Sequence changes in a nanobody against an insect protein

The target was the NADH:ubiquinone oxidoreductase intermediate-associated protein 30 domain-containing protein from Neoptera, possibly a single domain of it.

Target sequence: MPSNLKEYCYIVSYLFPGEVDIVWQFGSDECHKQWVTTSDKDHREGFSTCQLSISPMGKALFSGTLDTRVPHDGHIKKAGYCNMKSIRARKSFKREAVLDWTVYTHLVLRVRGDGRSYMLNISTEGYFDLLWNDIYHYVLFTRGGPYWQIAKIPFSKFFLSSKGRVQDKQCPIPLNYISSLGISVGDKINGQFHLEIDYIGLEFDPSHTEIFAYEMYKMPKYIVAT

Starting nanobody (VHH), 125 residues: QVQLVESGGGSVQAGGSLRLSCAASGKTFSIYVLGWFRQAPGKEREGVAALYKDFNTTYYADSVKGRFTVSLDNAKNTVYLQMNSLKPEDTALYYCAALPAPKTSYSGKLGKYYWGQGTQVTVSA

Folding the sequences together gives this model.
């Protein structure tokens, strides 16, 4: 054993089970400027609008109007989405920063919704020279208030899509290459929506043993040479 | 534009009641969220109650839950704050605020509230 074993044990024991490490504490211009909103209207793909504001209770308010009408240009077949996405930090060198969440098991959100469902989207660093937009999703069901809910979502339950399609072959999130987190609404229900967000954070739960919920869709890791 | 005018403030003894009114005018059909805020001397402005118009959903600060009620009269474009069981710590300048529906999504910009001028509420011991 190394002569400095307590430093190794200290590093491992540094993770305190059940504590939430807050990444975004909403309710200030500083935090909110780390996020960008977009909708189908911004991309000339529809008529939905959204915004991020400080809620009356001093938190984030993601709100807008979902509109499923399709533009009359004949190219767009589906419409009705709004999104908020965290801004990827830039390094002073020529690379953008990535986040390393490998020490955590769960994404944690404290939210107060409107009863609609939302999609949580985790984007990862793209592979060299590929136009690869791997996005990992989880459907967040919200209650209609008036009480806050804490959603603790294991990373093992996120599912992969690529180029906008859910893949029939799945893999776990590469948690060492996180680029951004997004929250979207596109449940095909016309009308206003609102999602109040207190915080988003990360948790380590040592009792969580599931590595990947979609194991039945993975490729085998080895090839038998014969 | 939306214009907001508060009324109904005044002085009352602890345990009493007041009803604040906020009359909205202008492009009021675009209002999505209506809120009541207050600011005591030397303190930051804080949210007291909110109403999400299309959902008719209301939220309250913990300090006023069970004592204050927000409601909307669509015909008069007027939001009310019924304040019961008032305490000296409720003394503040009360503001009405409105958040209109967004015209476009736009990165980096926060939604803008329209504010009234405020109405004073004073609760004596």
């Amino acid at each position: 054993m190394p002569s400095n074993l307590k430093e190794y044990c200290y590093i491992v024991s540094y993770l305190f089970p059940g504590e939430v490490d807050i990444v975004w504490q909403f309710g200030s211009d500083e935090c909110h400027k780390q996020w960008v909103t977009t909708s189908d209207k911004d991309h000339r793909e529809g008529f939905s609008t959204c915004q991020l504001s400080i809620s009356p209770m001093g938190k984030a308010l993601f709100s807008g109007t979902l509109d499923t009408r399709v533009p009359h240009d004949g190219h767009i077949k589906k419409a009705g989405y709004c999104n908020m996405k965290s801004i990827r930090a830039r390094k002073s060198f020529k690379r953008e920063a990535v986040l390393d969440w490998t020490v955590y098991t769960h994404l944690v959100l404290r939210v107060r919704g409107d009863g609609r469902s939302y999609m949580l989207n985790i984007s990862t660093e793209g592979y060299f020279d590929l136009l690869w937009n791997d996005i990992y999703h989880y459907v967040l069901f919200t209650r209609g208030g008036p009480y806050w809910q804490i959603a603790k979502i294991p990373f093992s339950k996120f599912f992969l899509s690529s180029k906008g399609r859910v893949q029939d072959k799945q893999c776990p999130i590469p948690l060492n290459y996180i680029s951004s987190l997004g929250i979207s609404v596109g449940d095909k229900i016309n009308g206003q929506f609102h999602l109040e967000i207190d915080y988003i954070g990360l948790e380590f739960d040592p009792s969580h043993t599931e590595i990947f919920a979609y194991e039945m869709y993975k490729m085998p890791k080895y090839i038998v040479a014969t | 534009q939306v214009q907001l005018v508060e009324s109904g403030g005044g002085s009352v003894q602890a345990g009493g009641s007041l009803r604040l009114s906020c009359a909205a005018s202008g492009k009021t059909f675009s209002i999505y969220v209506l809120g009541w805020f207050r600011q005591a001397p030397g303190k930051e402005r804080e949210g007291v109650a909110a109403l999400y118009k299309d959902f008719n959903t209301t939220y309250y600060a913990d300090s006023v839950k069970g004592r204050f009620t927000v409601s909307l009269d669509n015909a008069k474009n007027t939001v009310y704050l019924q304040m019961n069981s008032l305490k000296p710590e409720d003394t503040a300048l009360y503001y009405c605020a409105a958040l209109p529906a967004p015209k476009t999504s736009y990165s980096g910009k926060l939604g803008k509230y329209y504010w009234g001028q405020g109405t004073q509420v004073t609760v004596s011991a």

Numbering runs sequentially along each chain and follows no antibody scheme. All structures and binding effects described here were computed, and none should be taken as an experimental finding.

The site consisted mainly of target strands, including Trp35 to Ser39, Thr49 to Ser55 and Gln192 to His194, with adjoining loops and helices. The binder's CDR3 ran along the Thr49 strand, making hydrogen bonds that often involved backbone atoms. CDR1 and CDR2 placed aromatic side chains around target Gln192 and His194, while binder Val33, Phe37 and Ala50 gathered around target Pro56. Each candidate was compared with the parent sequence, meaning the best design at that point.

1. Candidate K109R+L110F. Predicted outcome: a large loss of affinity. In the parent's CDR3, Lys109 only grazed target Leu52, while Leu110 rested against the helical target residues Asp29 and His32. The candidate could not be placed reliably on the target, so its contacts were unknown. A rigid phenyl ring may have fitted poorly where leucine had sat, but its effect could not be separated from that of the arginine. Neither substitution was kept.

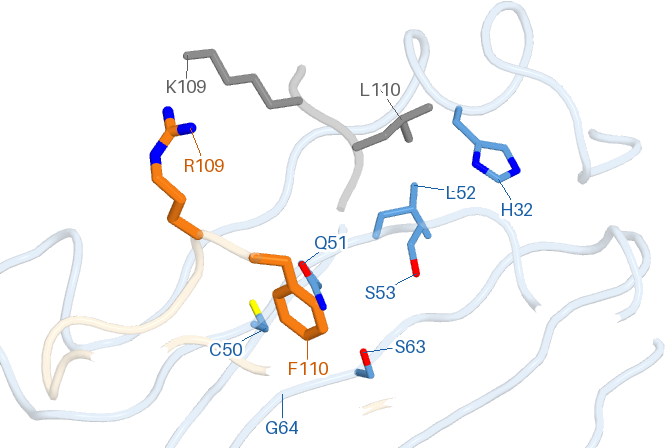
K109R+L110F laid onto the parent's pose, with old side chains gray, new ones orange and target residues, including His32 and Leu52, blue. Only one of the repeated predictions is pictured each time, with dashes for its possible hydrogen bonds; the text goes by what most predictions agree on, which may be fewer bonds.

2. The model indicated that Y52K greatly weakened the interface with the target. Binder Tyr52, in CDR2, had lain against target Leu61 and His194, and with lysine there no dependable binding arrangement emerged. An aromatic ring offers a broad surface to both a leucine and a histidine. Lysine probably failed to replace that surface and brought a charge that is costly to bury. Tyr52 stayed.

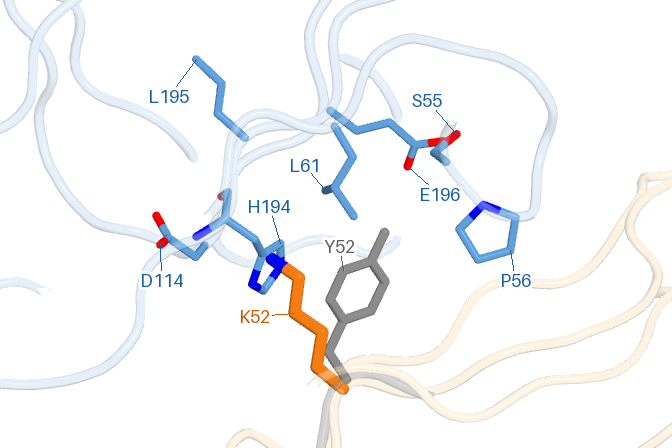
Y52K superimposed on the parent's pose, near target Leu61, His194 and Glu196.

3. When L99I was modeled, the complex with the target was destabilized. Leu99 in the binder's CDR3 made only glancing contact with target Gln51, Ser53 and Leu61, and isoleucine brushed the same residues plus Ile54. These contacts did not explain the loss. One possibility is that isoleucine, which branches next to the backbone, disturbed the base of the loop. The parent sequence was retained.

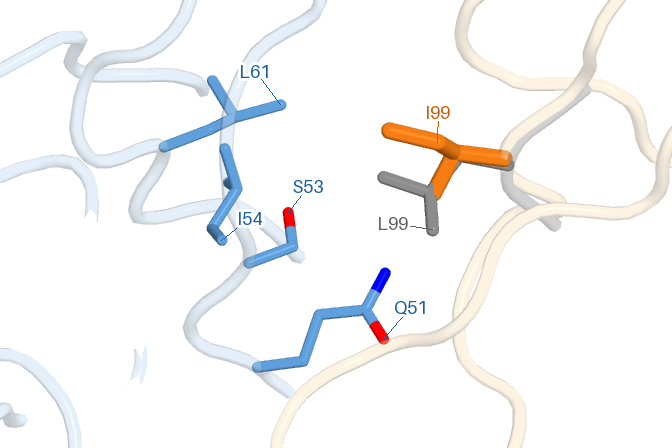
L99I beside target Gln51, Ser53, Ile54 and Leu61.

4. Following K103E+Y106S, the target was predicted to be bound better than by the parent sequence. Both positions lay in CDR3. Residue 103 kept its backbone hydrogen bond to target Lys41, residue 106 still just reached target Thr37, and binder Pro102 lost its packing against target Gly64. Replacing a positive charge with a negative one near Lys41 may have helped, as may removing a large ring that made little contact, but neither substitution was tested alone. Both were carried into the new parent sequence.

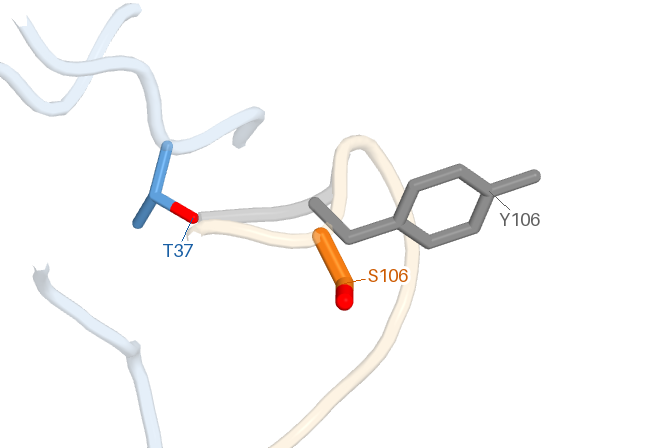
Y106S next to target Thr37.

5. Candidate P100A. Predicted outcome: essentially no change in affinity. The hydrogen bond from this CDR3 position to target Gln51 used the binder's backbone, so alanine could make it too. Nearby, binder Pro102 lost its hydrogen bond to target Thr49 and its packing against Thr49 and Cys50, which suggested that those contacts contributed little on balance. The parent kept Pro100.

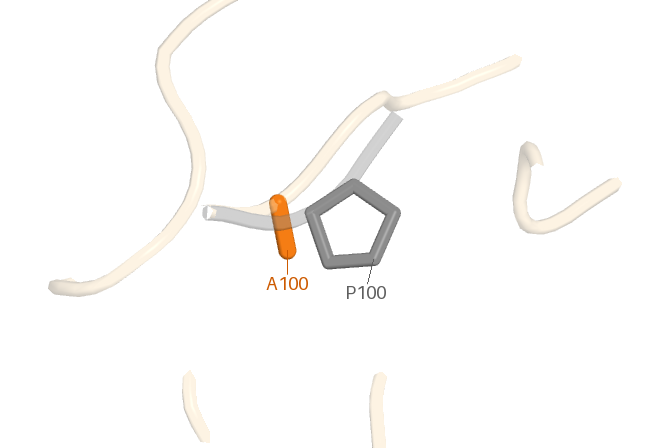
P100A, with no target residue close enough to be drawn.

6. According to the model, Y113F weakened the interface severely. Tyr113 in the binder's CDR3 had formed a hydrogen bond to the backbone of target Ile54. Phenylalanine, lacking the hydroxyl, settled against target Pro56 instead, and binder Leu99 gained packing with target Gln51. Since the two side chains differ only by that hydroxyl, the bond was probably an anchor for which extra packing could not compensate. The substitution was dropped.

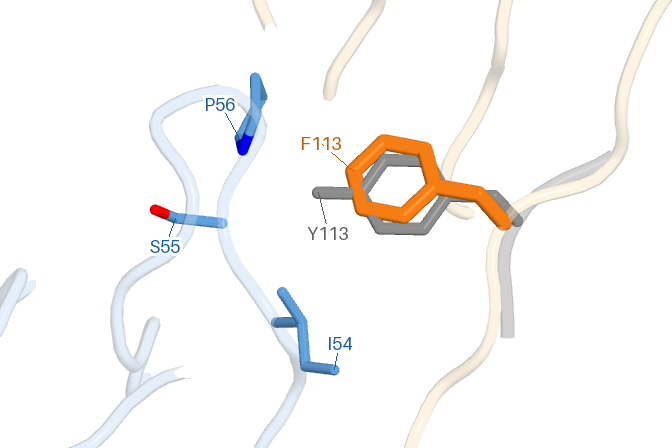
Y113F alongside target Ile54, Ser55 and Pro56.

7. When Y59F was modeled, the complex became less stable. Tyr59 in CDR2 had packed against target Arg112 and Pro146. Phenylalanine kept Arg112 but exchanged Pro146 for Met57, while binder Tyr52 gained a hydrogen bond to target Glu196. No hydrogen bond to the target had been seen for Tyr59, so the cost may have come from leaving Pro146 or from presenting a less polar ring to the arginine. Tyrosine was retained.

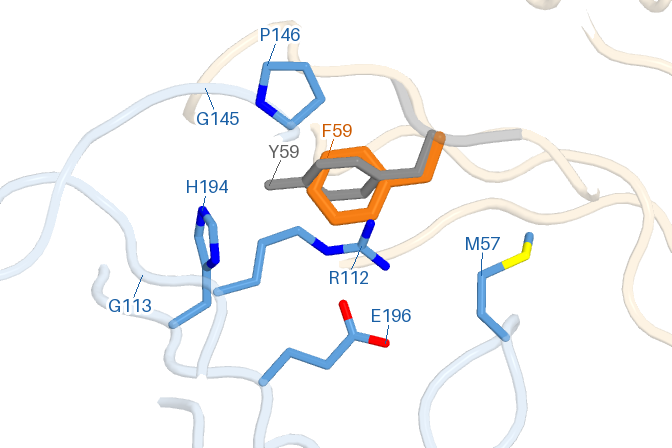
Y59F among target Met57, Arg112, Pro146 and Glu196.

8. Following Y32R+Y113T, the target was expected to be bound far worse than by the parent sequence. In this parent, Tyr32 of CDR1 packed against target Ser63, Gly64 and Gln192, with hydrogen bonds to the backbone of Gly64 and Thr65 and to the Thr65 side chain. Tyr113 of CDR3 held the backbone of target Ile54. The candidate gave no trustworthy pose. Threonine was probably too short to reach Ile54, consistent with the cost of losing that bond in Y113F, although the arginine may also have contributed. Both were discarded.

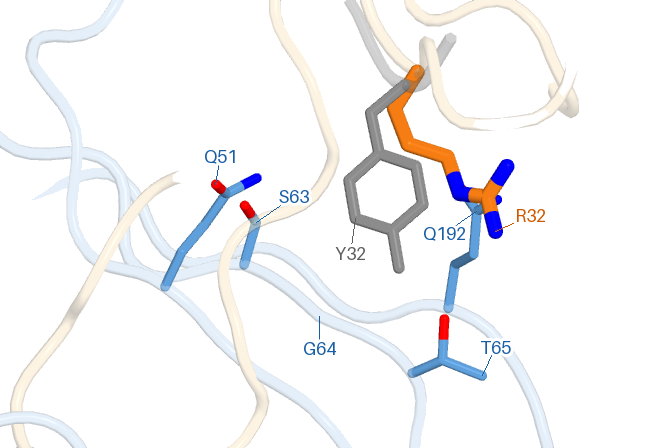
Y32R laid onto the parent's pose, near target Ser63, Gly64, Thr65 and Gln192.

9. Candidate L99M. Predicted outcome: affinity about the same. Methionine lay against target Ser53, as leucine did in this parent. Elsewhere, binder Tyr32, Phe55 and Pro102 gained packing with target His194, Phe193 and Gly64, respectively, without evident benefit. Together with L99I, this suggested that the position preferred a hydrophobic side chain unbranched at the beta carbon, though the two candidates had different parents. Leu99 remained.

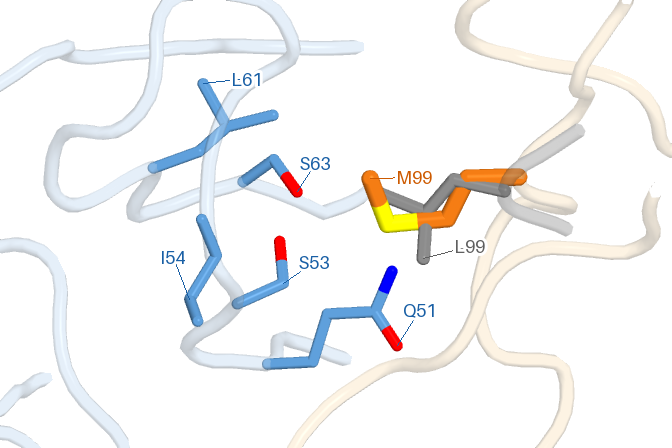
L99M with target Gln51, Ser53 and Leu61.

10. The model indicated that S107L+G108S left the strength of the interface about as it was. In CDR3, Ser107 had only skimmed target Val36, Thr37 and Thr38, whereas leucine packed against Thr38 and made a backbone-to-backbone hydrogen bond with Thr37. Residue 108 lost its faint contact with target Val36, and binder Pro102 lost its hydrogen bond to target Thr49. The gains and losses may have cancelled, or each may have been small. The pair was not adopted.

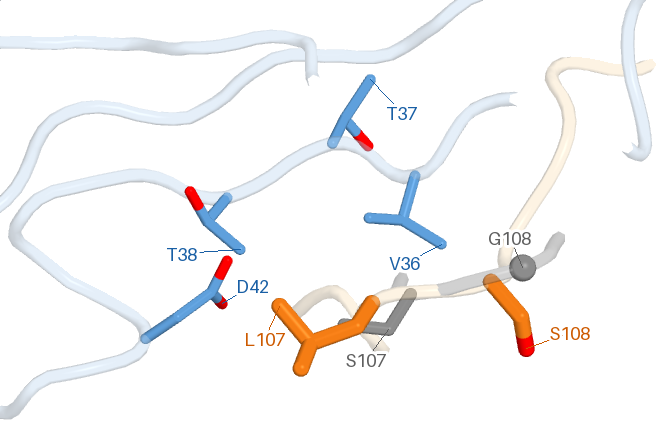
S107L+G108S beside target Val36, Thr37, Thr38 and Asp42.

11. When Y32I was modeled, the complex with the target was stabilized. Isoleucine preserved this CDR1 position's packing against target Ser63, Gly64 and Gln192, but gave up the tyrosine's hydrogen bonds to Gly64 and Thr65. The backbone of binder Ile31 gained a hydrogen bond to Gln192, and binder Leu99 gained packing with target Gln51. The smaller side chain may have let the loop seat more closely, and hydrogen bonds can be worth little when water is able to replace them. This candidate became the parent sequence.

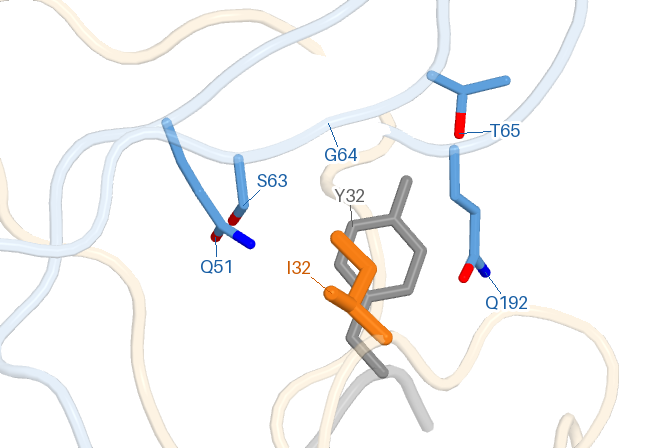
Y32I among target Ser63, Gly64, Thr65 and Gln192.

12. Following S106N, the target was predicted to be bound about as well as by the parent sequence. In this parent, Ser106 of CDR3 made a backbone hydrogen bond to target Thr37. Asparagine lost that bond and leaned against target Gln51, apparently an even exchange between small polar residues. Ser106 was kept.

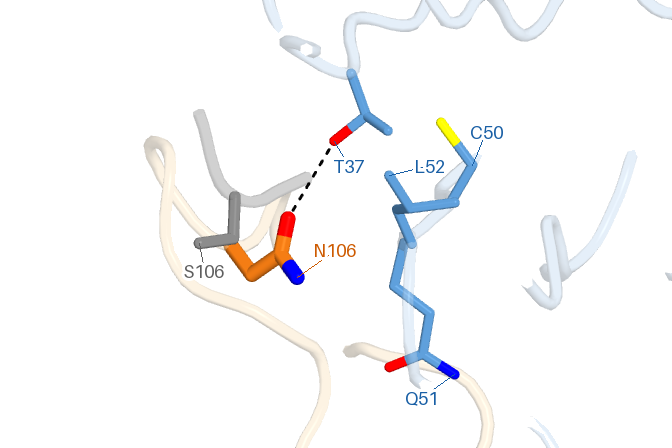
S106N near target Thr37, Cys50, Gln51 and Leu52.

13. Candidate G108S. Predicted outcome: no appreciable change in affinity. Gly108 in CDR3 had lightly touched target Trp35 and Val36, and serine made no lasting contact with the target. As with S107L+G108S, the loop did not appear to need glycine's special flexibility here. The parent sequence stood.

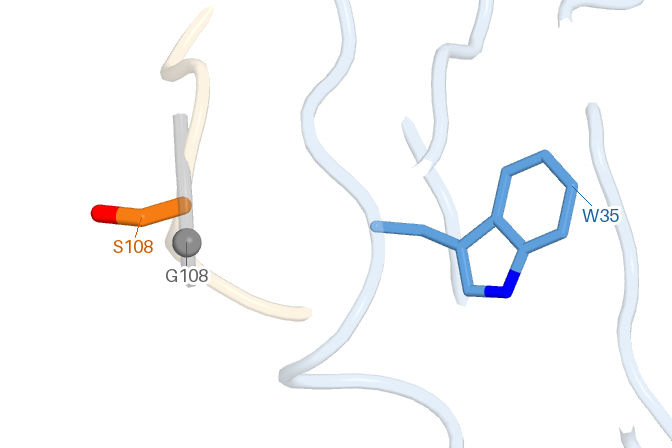
G108S next to target Trp35.

14. In the model, P100L left the interface about as strong as before. The backbone hydrogen bond to target Gln51 persisted, although binder Ile32 lost its packing against target Gly64. Proline, alanine and leucine had now all been tolerated, suggesting that this CDR3 position worked mainly through its backbone. Pro100 again stayed.

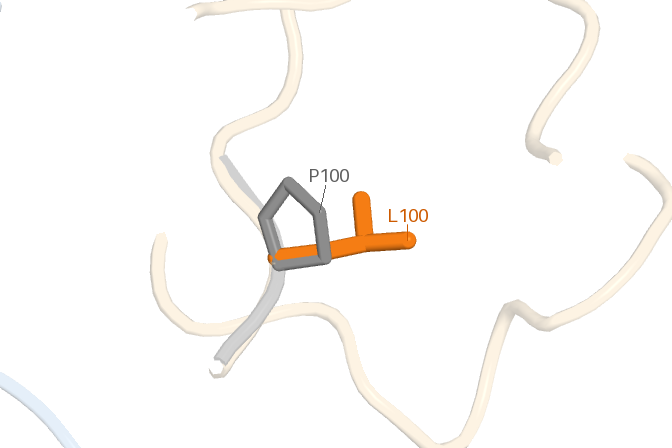
P100L, with no target residue near enough to appear.

15. When I32Y+K109E was modeled, the complex was destabilized. The restored CDR1 tyrosine packed against target Ser63 and Gln192 but not Gly64, and glutamate in CDR3 lost the lysine's marginal contact with target Leu52. Binder Pro102 gained packing with Gly64, but both contacts that had arrived with Y32I disappeared: binder Ile31 to target Gln192, and binder Leu99 to target Gln51. Given the result for Y32I alone, the reversion was a likely cause, though an effect of glutamate could not be excluded. Neither was kept.

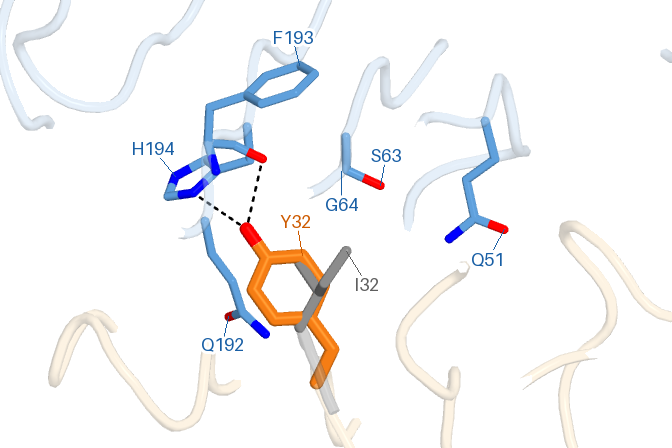
I32Y with target Ser63, Gly64, Gln192 and His194.

16. Following T104S+K109S, the target was expected to be bound about as well as by the parent sequence. In CDR3, Thr104 had grazed target Thr49 and Cys50, while serine reached only Thr49. Residue 109 stayed in slight contact with target Leu52, and binder Ser105 lost its hydrogen bond to target Asp42 at no clear cost. Both substituted positions seemed peripheral, with no evident need for a positive charge at 109. The parent sequence was unchanged.

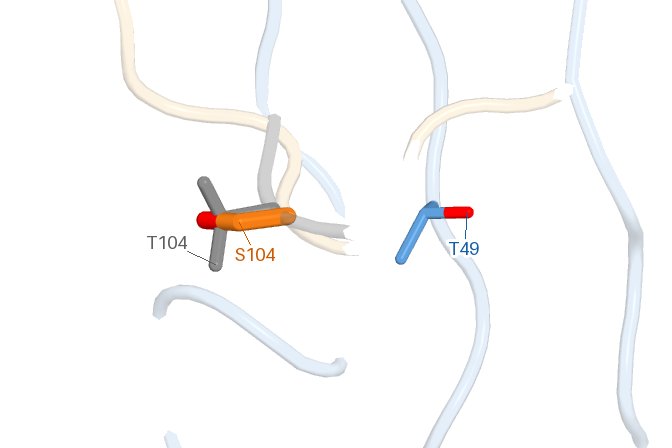
T104S beside target Thr49.

The best design was candidate 11, which carried Y32I+K103E+Y106S and was predicted to bind far better than the starting nanobody.

Final sequence: QVQLVESGGGSVQAGGSLRLSCAASGKTFSIIVLGWFRQAPGKEREGVAALYKDFNTTYYADSVKGRFTVSLDNAKNTVYLQMNSLKPEDTALYYCAALPAPETSSSGKLGKYYWGQGTQVTVSA

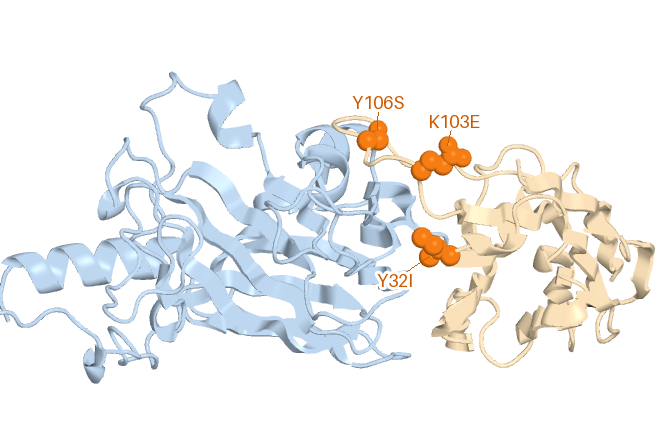
The whole final complex, with the target pale blue, the binder pale orange and the side chains of Y32I+K103E+Y106S as orange spheres.

Overall, the predictions favored a binder whose CDR3 followed the target's strands. The backbones of binder Pro100, Pro102, Ser106 and Gly111 bonded to target Gln51, Thr49, Thr37 and Leu52, respectively, and the small, polar Ser105 reached target Ser39, Asp42 and Cys50. The clearest side-chain preferences were for binder tyrosines: Tyr113 with its hydroxyl on the backbone of target Ile54, Tyr52 against target Leu61 and His194, and Tyr59 against target Arg112 and Pro146. Hydrophobic packing by binder Val33, Phe37 and Ala50 around target Pro56, and by binder Phe55 near target Gln192, was present from start to finish but was never tested by substitution.

At binder position 32, the predictions favored compact, hydrophobic isoleucine over tyrosine, and at 99 they accepted leucine or methionine. Glu103 and Ser106 were favored as a pair, while the alternatives tried at 100, 104, 107 and 108 made little difference. They argued against removing the hydroxyl at 113 or 59, placing lysine at 52 or isoleucine at 99, and using the pairs K109R+L110F, Y32R+Y113T or I32Y+K109E.